Researcher: The target is adenylate cyclase CyaB from Aeromonas hydrophila: SSQHFQGRFEVEFKYRLSDVDAFTCALAALNPEVMLEDNQEQDSYFDTPEHSLAAEGKSLVIRTMQPSGIQLWIVKGPEADRCEAVNITDADKAASMLRTLGYRQVLAISKRRSIYFVGPFHVTRDHLEGIGDFAELAIMTDDEALLPDYRQQLQDLATRLGLSSAQLETRSYRTLCEQSLTLNSEKVPS

The starting minibinder is: MVDPYGRPLVAEVILSGEEVRFFARREGDRVVVASSRDPDNAVTITKANFKEAMEEVMLNVQRNNPAASEMELLAAYAKVSRAVEELLR

The two are predicted to dock like this:
Amino acid sequence: SSQHFQGRFEVEFKYRLSDVDAFTCALAALNPEVMLEDNQEQDSYFDTPEHSLAAEGKSLVIRTMQPSGIQLWIVKGPEADRCEAVNITDADKAASMLRTLGYRQVLAISKRRSIYFVGPFHVTRDHLEGIGDFAELAIMTDDEALLPDYRQQLQDLATRLGLSSAQLETRSYRTLCEQSLTLNSEKVPS
Amino acid sequence: MVDPYGRPLVAEVILSGEEVRFFARREGDRVVVASSRDPDNAVTITKANFKEAMEEVMLNVQRNNPAASEMELLAAYAKVSRAVEELLR
Repeated sequence: SSQHFQGRFEVEFKYRLSDVDAFTCALAALNPEVMLEDNQEQDSYFDTPEHSLAAEGKSLVIRTMQPSGIQLWIVKGPEADRCEAVNITDADKAASMLRTLGYRQVLAISKRRSIYFVGPFHVTRDHLEGIGDFAELAIMTDDEALLPDYRQQLQDLATRLGLSSAQLETRSYRTLCEQSLTLNSEKVPS
Repeated sequence: MVDPYGRPLVAEVILSGEEVRFFARREGDRVVVASSRDPDNAVTITKANFKEAMEEVMLNVQRNNPAASEMELLAAYAKVSRAVEELLR
């Protein structure tokens, strides 16, 4: 089968934020276009009791948002960069149907997301409840030859925002949340 | 530009890779808004019901544009909600 993608290419870096106020001030100094601030997102992850989706590198997610009311059915994997989403209009019913099929909610992630544009670059600021704060810097192109230049431009943007390579985060939000739960369950009771 | 009901254009967005227009008109203390894809199905918005009414707008957007991406939906929400807030002032 073909590995060819008929769409566009994306370069993306994620950073952990230890000083959200400093990041916010640095971003404001770049005169960004504000797309949306403080979008509330609740992701409910579903799997079988045997964790069969995770074993195949897959995620099944129902996402709801406030205040917009947007609802999505999302499937990630098995390839690392595969993500498909479809609009749904009744997330509670969708979850009920999954339970009828033998799926259970195995993880819930709550985040607050703000999205900005700095020229062609996408800048996202996320607060993950119970985990911490993150920024994502990204740019999309149809021209694969531009990817090295865009990687450099994103690194330059990160520097202007006060972000360093030591803050790079390569783990998914799912992985971060799962690792947090595992550490909490291993705590010695006092 | 106006729609068949005489409502002025207030937002242009991309949904499913295609341009979709929103038309709205203030009528007293309310704003009536509809998309070009569904001009007969307008939503009436007041300051008091703003959140619930905008949820109805976005429900209609999702129904009429099932292939629209998450970013397209969020951008549409942001543009239309701002335009309606401006008209309600």

How does it sit?

Modeller: All structures and binding outcomes here are predictions from a modelled interface, not measurements. The binder's first helix rests M58 and Q62 against target I70, and the following loop hydrogen-bonds to target N87. From the second helix, M71, L73, L74 and Y77 cover a hydrophobic patch including target M35, L36, M65 and I70, while E70 forms a salt bridge with target R63.

Researcher: What do P66S and M71F do?

Modeller: The backbone of loop residue P66 bonds to target N87, and M71 touches target M35 and I115. The pair is predicted to be neutral, so the start remains the incumbent. Serine keeps the backbone bond, while phenylalanine trades target I115 for F5, F117 and H122, perhaps an even exchange.

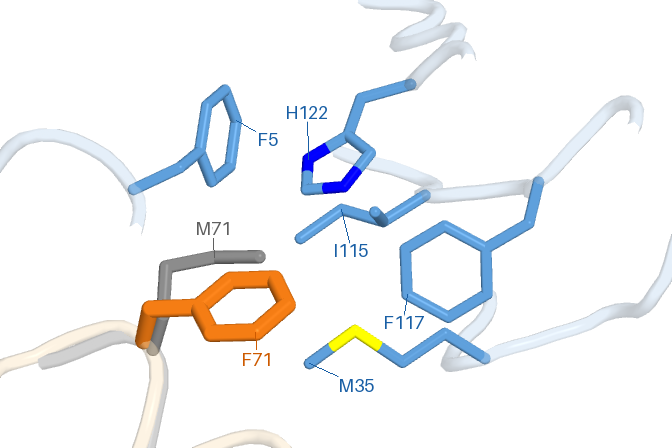
M71F, with the old side chain gray, the new one orange, and target F5, M35, I115, F117 and H122 blue. Here and below, any dashes link polar atoms that lie close in one sampled model; the text goes by what most predictions agree on, which may be fewer bonds.

Researcher: And E55A with A75Y?

Modeller: E55, in the first helix, grazes the target's P67–G69 loop, and A75, in the second, hardly reaches target M35. The modelled interface improves, and both substitutions carry forward. Tyrosine lies against target F5, M35 and F117, while A55 stays marginal. Burying that hydrophobic surface probably helps, though neither substitution is tested alone.

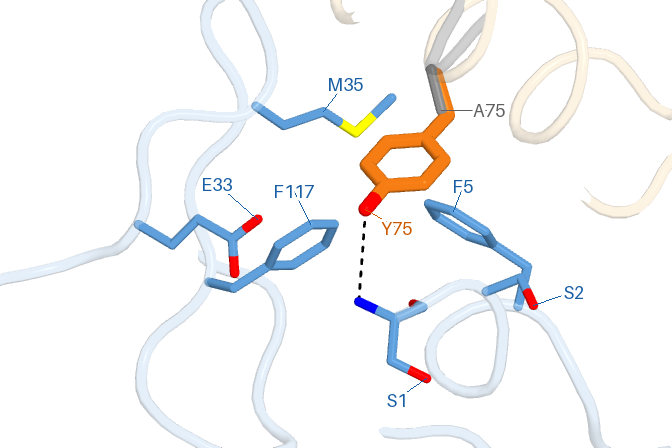
A75Y with target F5, M35 and F117.

Researcher: How about I14L and R82A?

Modeller: I14, on the first strand, has no lasting contact; R82, in the second helix, hydrogen-bonds to the backbone of target V34 and M35. Predicted binding holds level, and the incumbent stays. Leucine reaches target S1 and Q6, possibly offsetting the lost arginine bonds.

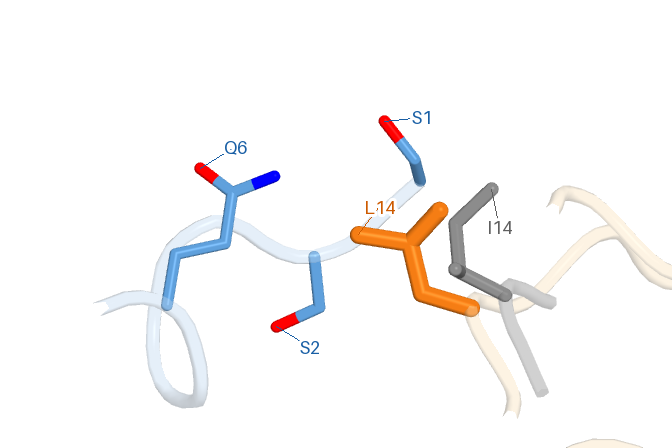
I14L with target S1, S2 and Q6.

Researcher: What if R82A accompanies M71F?

Modeller: R82 makes those same bonds, and the incumbent's M71 touches target F5, M35 and I115. This round is predicted to be neutral and is not kept. Phenylalanine loses target M35 and alanine makes no steady contact, suggesting that the arginine's bonds are dispensable.

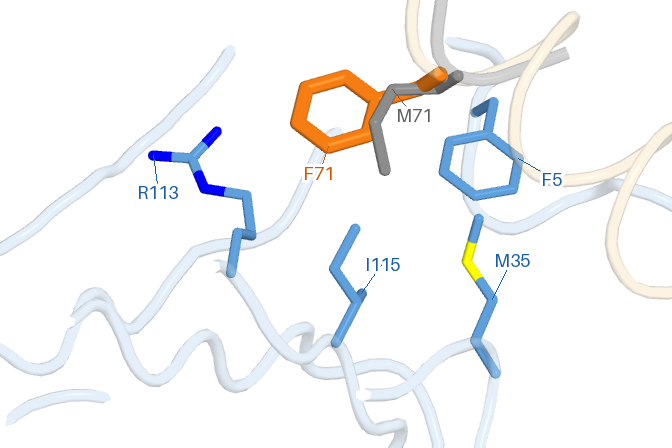
M71F with target F5, M35, R113 and I115.

Researcher: What happens with L74S and Y77N?

Modeller: L74 sits against target L36, M65 and I70, and Y77 against target L36 and S68. The variant is a far poorer predicted binder and is dropped. No reliable pose emerges, but small polar side chains would plausibly leave the hydrophobic patch uncovered.

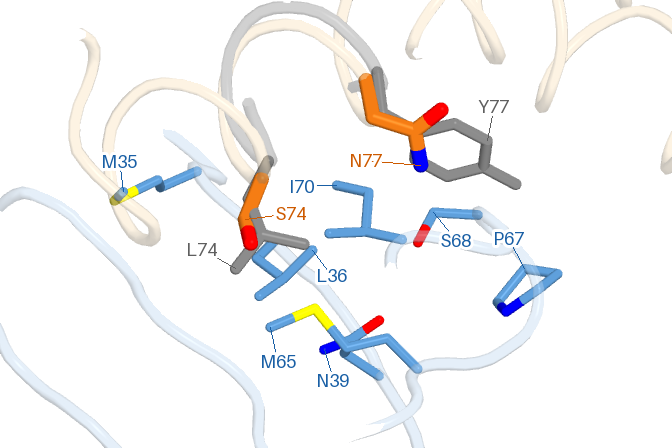
L74S and Y77N with target L36, M65, S68 and I70.

Researcher: And M71R with L74I?

Modeller: M71 meets target F5, M35 and I115, and L74 target L36, M65 and I70. The predicted effect is negligible, leaving the incumbent in place. Arginine finds a salt bridge with target E10 and touches M140, which may compensate for its lost packing. Isoleucine preserves hydrophobic contact with target L36 and M65.

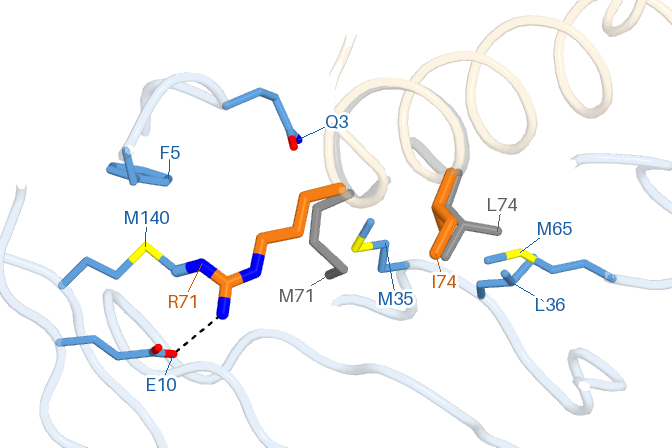
L74I and M71R with target E10, M35, L36, M65 and M140.

Researcher: What about I14P and N65H?

Modeller: I14 lacks a steady partner, and loop residue N65 bonds through its backbone to target N87. The pair is predicted to boost binding and becomes the incumbent. Histidine keeps that bond, proline meets target F5, and binder L74 and A78 gain target M35 as M71 loses it. The added nonpolar contact may explain the pair's advantage.

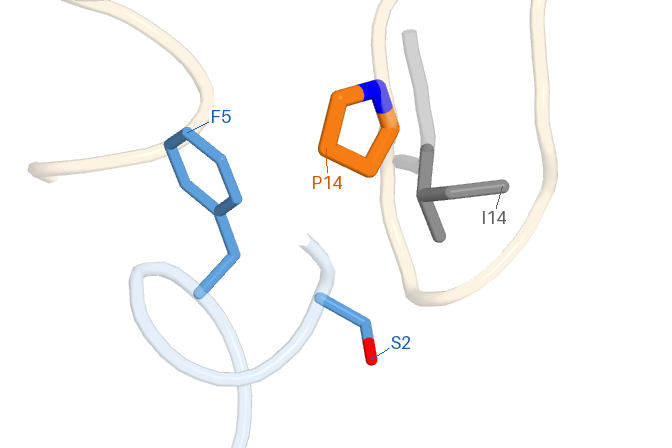
I14P with target S2 and F5.

Researcher: How do E70Q and L73F fare?

Modeller: E70 pairs with target R63, close to the like-charged E41, and L73 touches target I70. The modelled interface deteriorates sharply, so neither is kept. A hydrogen bond replaces the salt bridge, phenylalanine adds target N87, and binder Q62 loses target I70 and Q71. The ring may crowd Q62, though the lost charge could also matter.

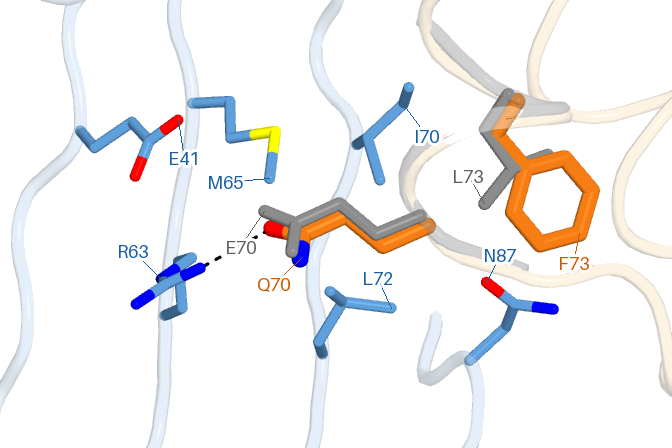
E70Q and L73F with target E41, R63, I70 and N87.

Researcher: And A55S with E56R?

Modeller: A55 skims target P67 and S68, while neighbouring E56 has no stable contact. Predicted binding is essentially unchanged, as is the incumbent. Serine hydrogen-bonds to the backbone of both target residues, perhaps merely replacing bonds to water, and arginine finds no partner.

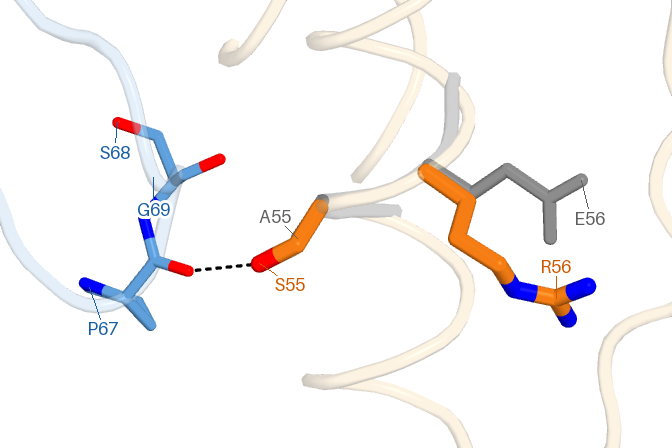
A55S and E56R with target P67, S68 and G69.

Researcher: What comes of A68S and Y77I?

Modeller: The backbone of loop residue A68 bonds to target N87, and Y77 covers target L36 and S68. The predicted effect is strongly negative, and the pair is discarded. The pose shifts: S68 of the binder bonds backbone to backbone with target A85, isoleucine moves onto target I70, and binder M58 loses that contact. The tyrosine may help hold the helix in register.

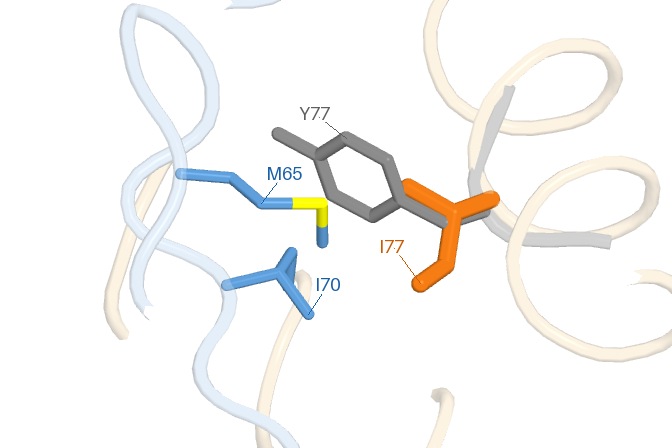
Y77I with target M65 and I70, the old binder laid onto the new pose.

Researcher: What about L73W and L74H?

Modeller: Both leucines touch target I70, and L74 also meets target M35, L36 and M65. This is predicted to be highly deleterious, so the incumbent stands. Tryptophan adds target N87, histidine keeps only target L36 and M65, and binder M58 and Q62 lose target I70. Again, a ring at 73 may displace the first helix.

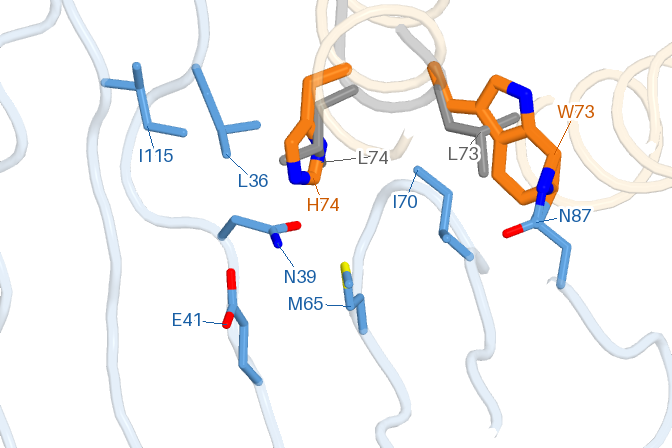
L74H and L73W with target L36, M65, I70 and N87.

Researcher: And P14E with Y77D?

Modeller: P14 rests on target F5, and Y77 on target L36 and S68. The pair is predicted to diminish binding greatly and is dropped. Glutamate turns to target S2, aspartate keeps only target S68, and binder M58 and Q62 lose target I70. Carboxylates are probably poor covers for these nonpolar surfaces.

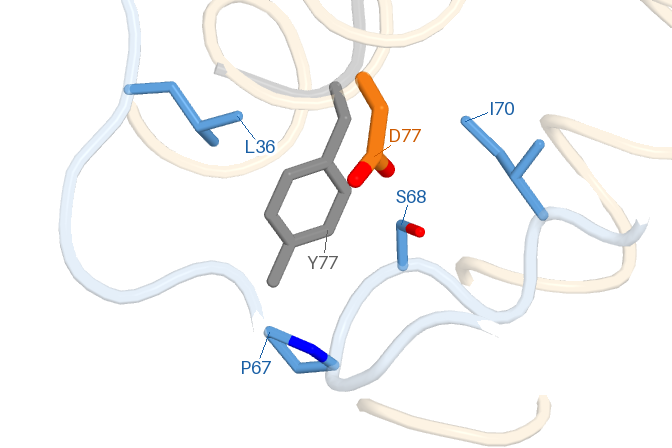
Y77D with target L36, P67, S68 and I70.

Researcher: How do H65F and K79R compare?

Modeller: H65 bonds to target N87, while K79, in the second helix, has no regular partner. The modelled interface is about as good, and the incumbent remains. Phenylalanine keeps the bond, presumably because it uses the backbone, and arginine stays unengaged.

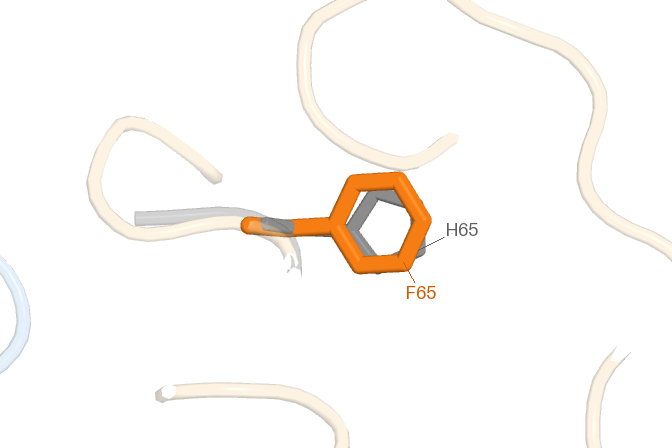
H65F, with no target residue close enough to draw.

Researcher: What do P66L and E70Y do?

Modeller: P66 bonds to target N87; E70 pairs with target R63 and touches target M65 and L72. They are predicted to be neutral and are not adopted. Leucine retains the backbone bond. Tyrosine keeps the packing and hydrogen-bonds to target E41 and R113, so the salt bridge appears replaceable.

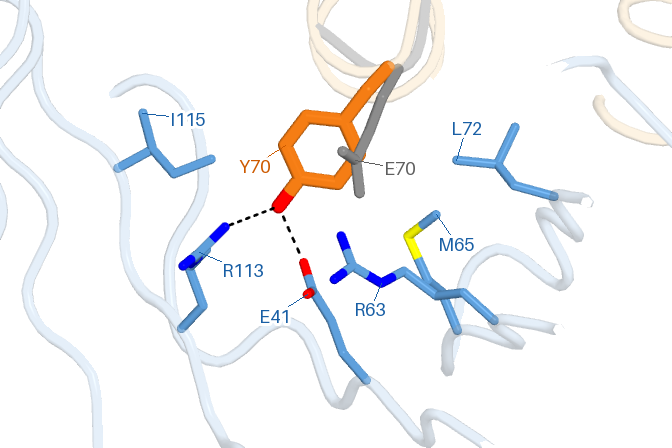
E70Y with target E41, R63, M65, L72 and R113.

Researcher: And P14E together with R82A?

Modeller: P14 contacts target F5, and R82 the backbone of target V34 and M35. This poorer predicted binder is set aside. Glutamate moves to target S1, the arginine bonds vanish, and binder L74 and A78 lose target M35. Since R82A is tolerated in other pairs, P14E is the likelier cause.

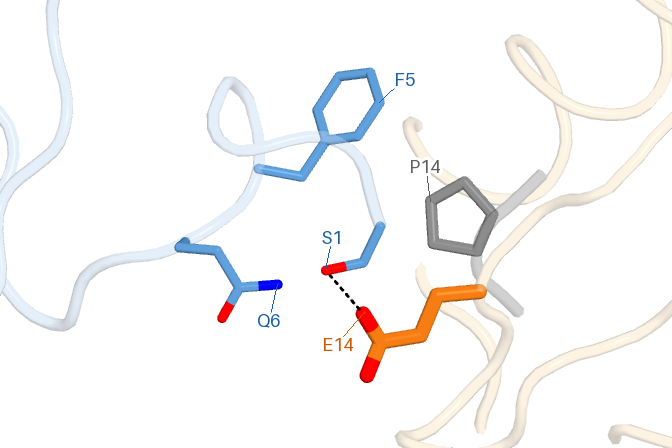
P14E with target S1, F5 and Q6.

Researcher: What about E72L and L74K?

Modeller: E72, in the second helix, touches target F5, and L74 covers target M35, L36, M65 and I70. Little changes in predicted binding, so the incumbent holds. Leucine keeps target F5. Lysine lies along target L36 and M65 and forms a salt bridge with E41, which may offset lost packing and the nearby charge of target R113.

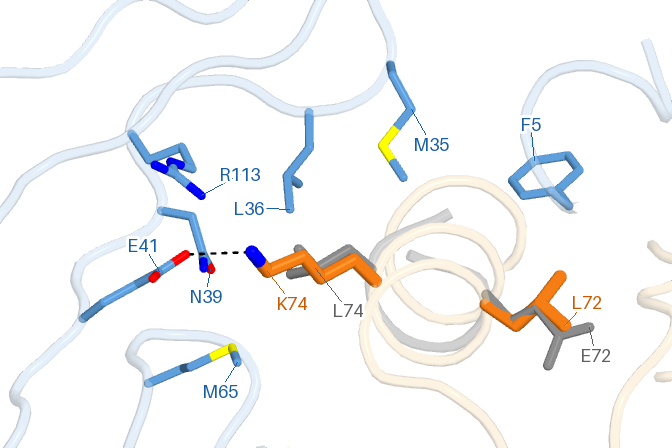
L74K and E72L with target F5, L36, E41, M65 and R113.

Researcher: How does A55S fare with L59I?

Modeller: A55 brushes target P67 and S68, and L59, in the first helix, leans on target T89. The predicted effect is negative, and neither carries forward. Serine makes its backbone bonds again, but isoleucine scarcely reaches target T89. With A55S tolerated earlier, that loss is the more plausible reason.

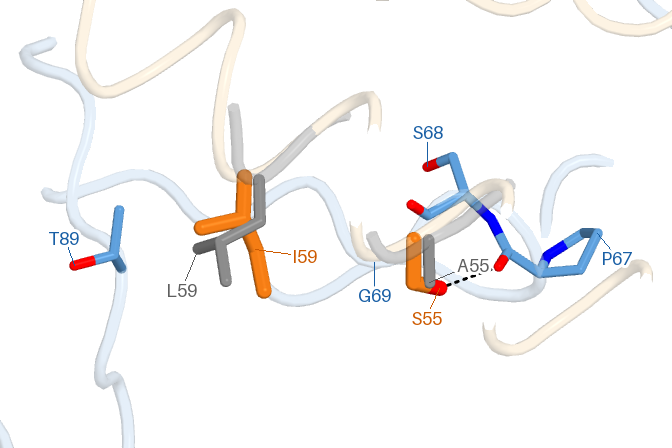
A55S and L59I with target P67, S68, G69 and T89.

Researcher: And S35E with K51D?

Modeller: S35, on the third strand, has no steady contact, and K51, in the first helix, touches target P67. The pair is predicted to be slightly beneficial and is kept. Glutamate finds no partner and aspartate still touches target P67, so the contacts do not explain the gain.

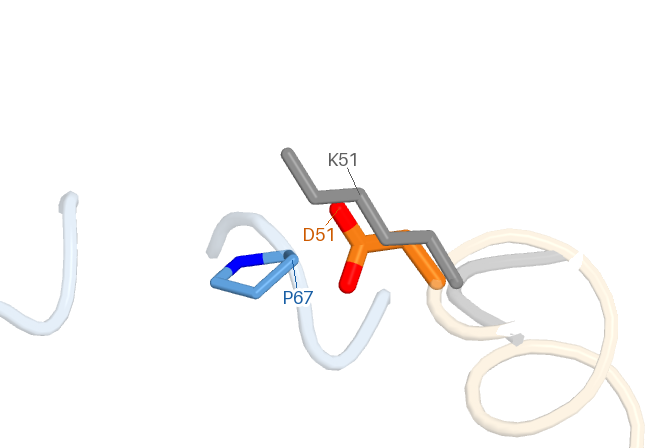
K51D with target P67.

Researcher: Which design is best overall?

Modeller: The one carrying I14P, S35E, K51D, E55A, N65H and A75Y, a far better predicted binder than the start, with a confidently modelled interface: MVDPYGRPLVAEVPLSGEEVRFFARREGDRVVVAESRDPDNAVTITKANFDEAMAEVMLNVQRNHPAASEMELLYAYAKVSRAVEELLR

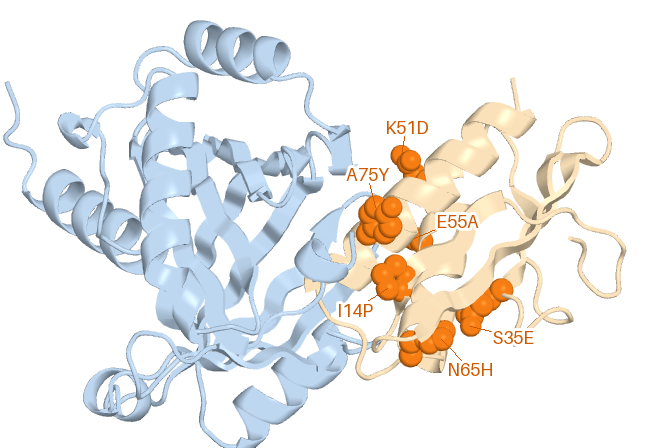
The final complex, target pale blue and binder pale orange, with side chains that differ from the start as orange spheres.

Researcher: What does this target want from a binder?

Modeller: The predictions favor hydrophobic cover for two neighbouring patches. Binder Y75, supported by P14 and M71, covers the region around target F5, M35 and F117. Binder L73, L74 and Y77, with M58 and Q62, cover target L36, M65 and I70. Leucine at 59 seems preferred for reaching target T89.

Binder positions 65 and 66 bond through the backbone and tolerate the replacements tried. Position 70 accepts glutamate or tyrosine, and 74 accepts isoleucine or lysine, both offering aliphatic surface.

Because the substitutions come in pairs, individual blame is uncertain, but the predictions argue against replacing Y77 with smaller residues, putting aromatic rings at 73, using serine or histidine at 74, or exchanging P14 for glutamate.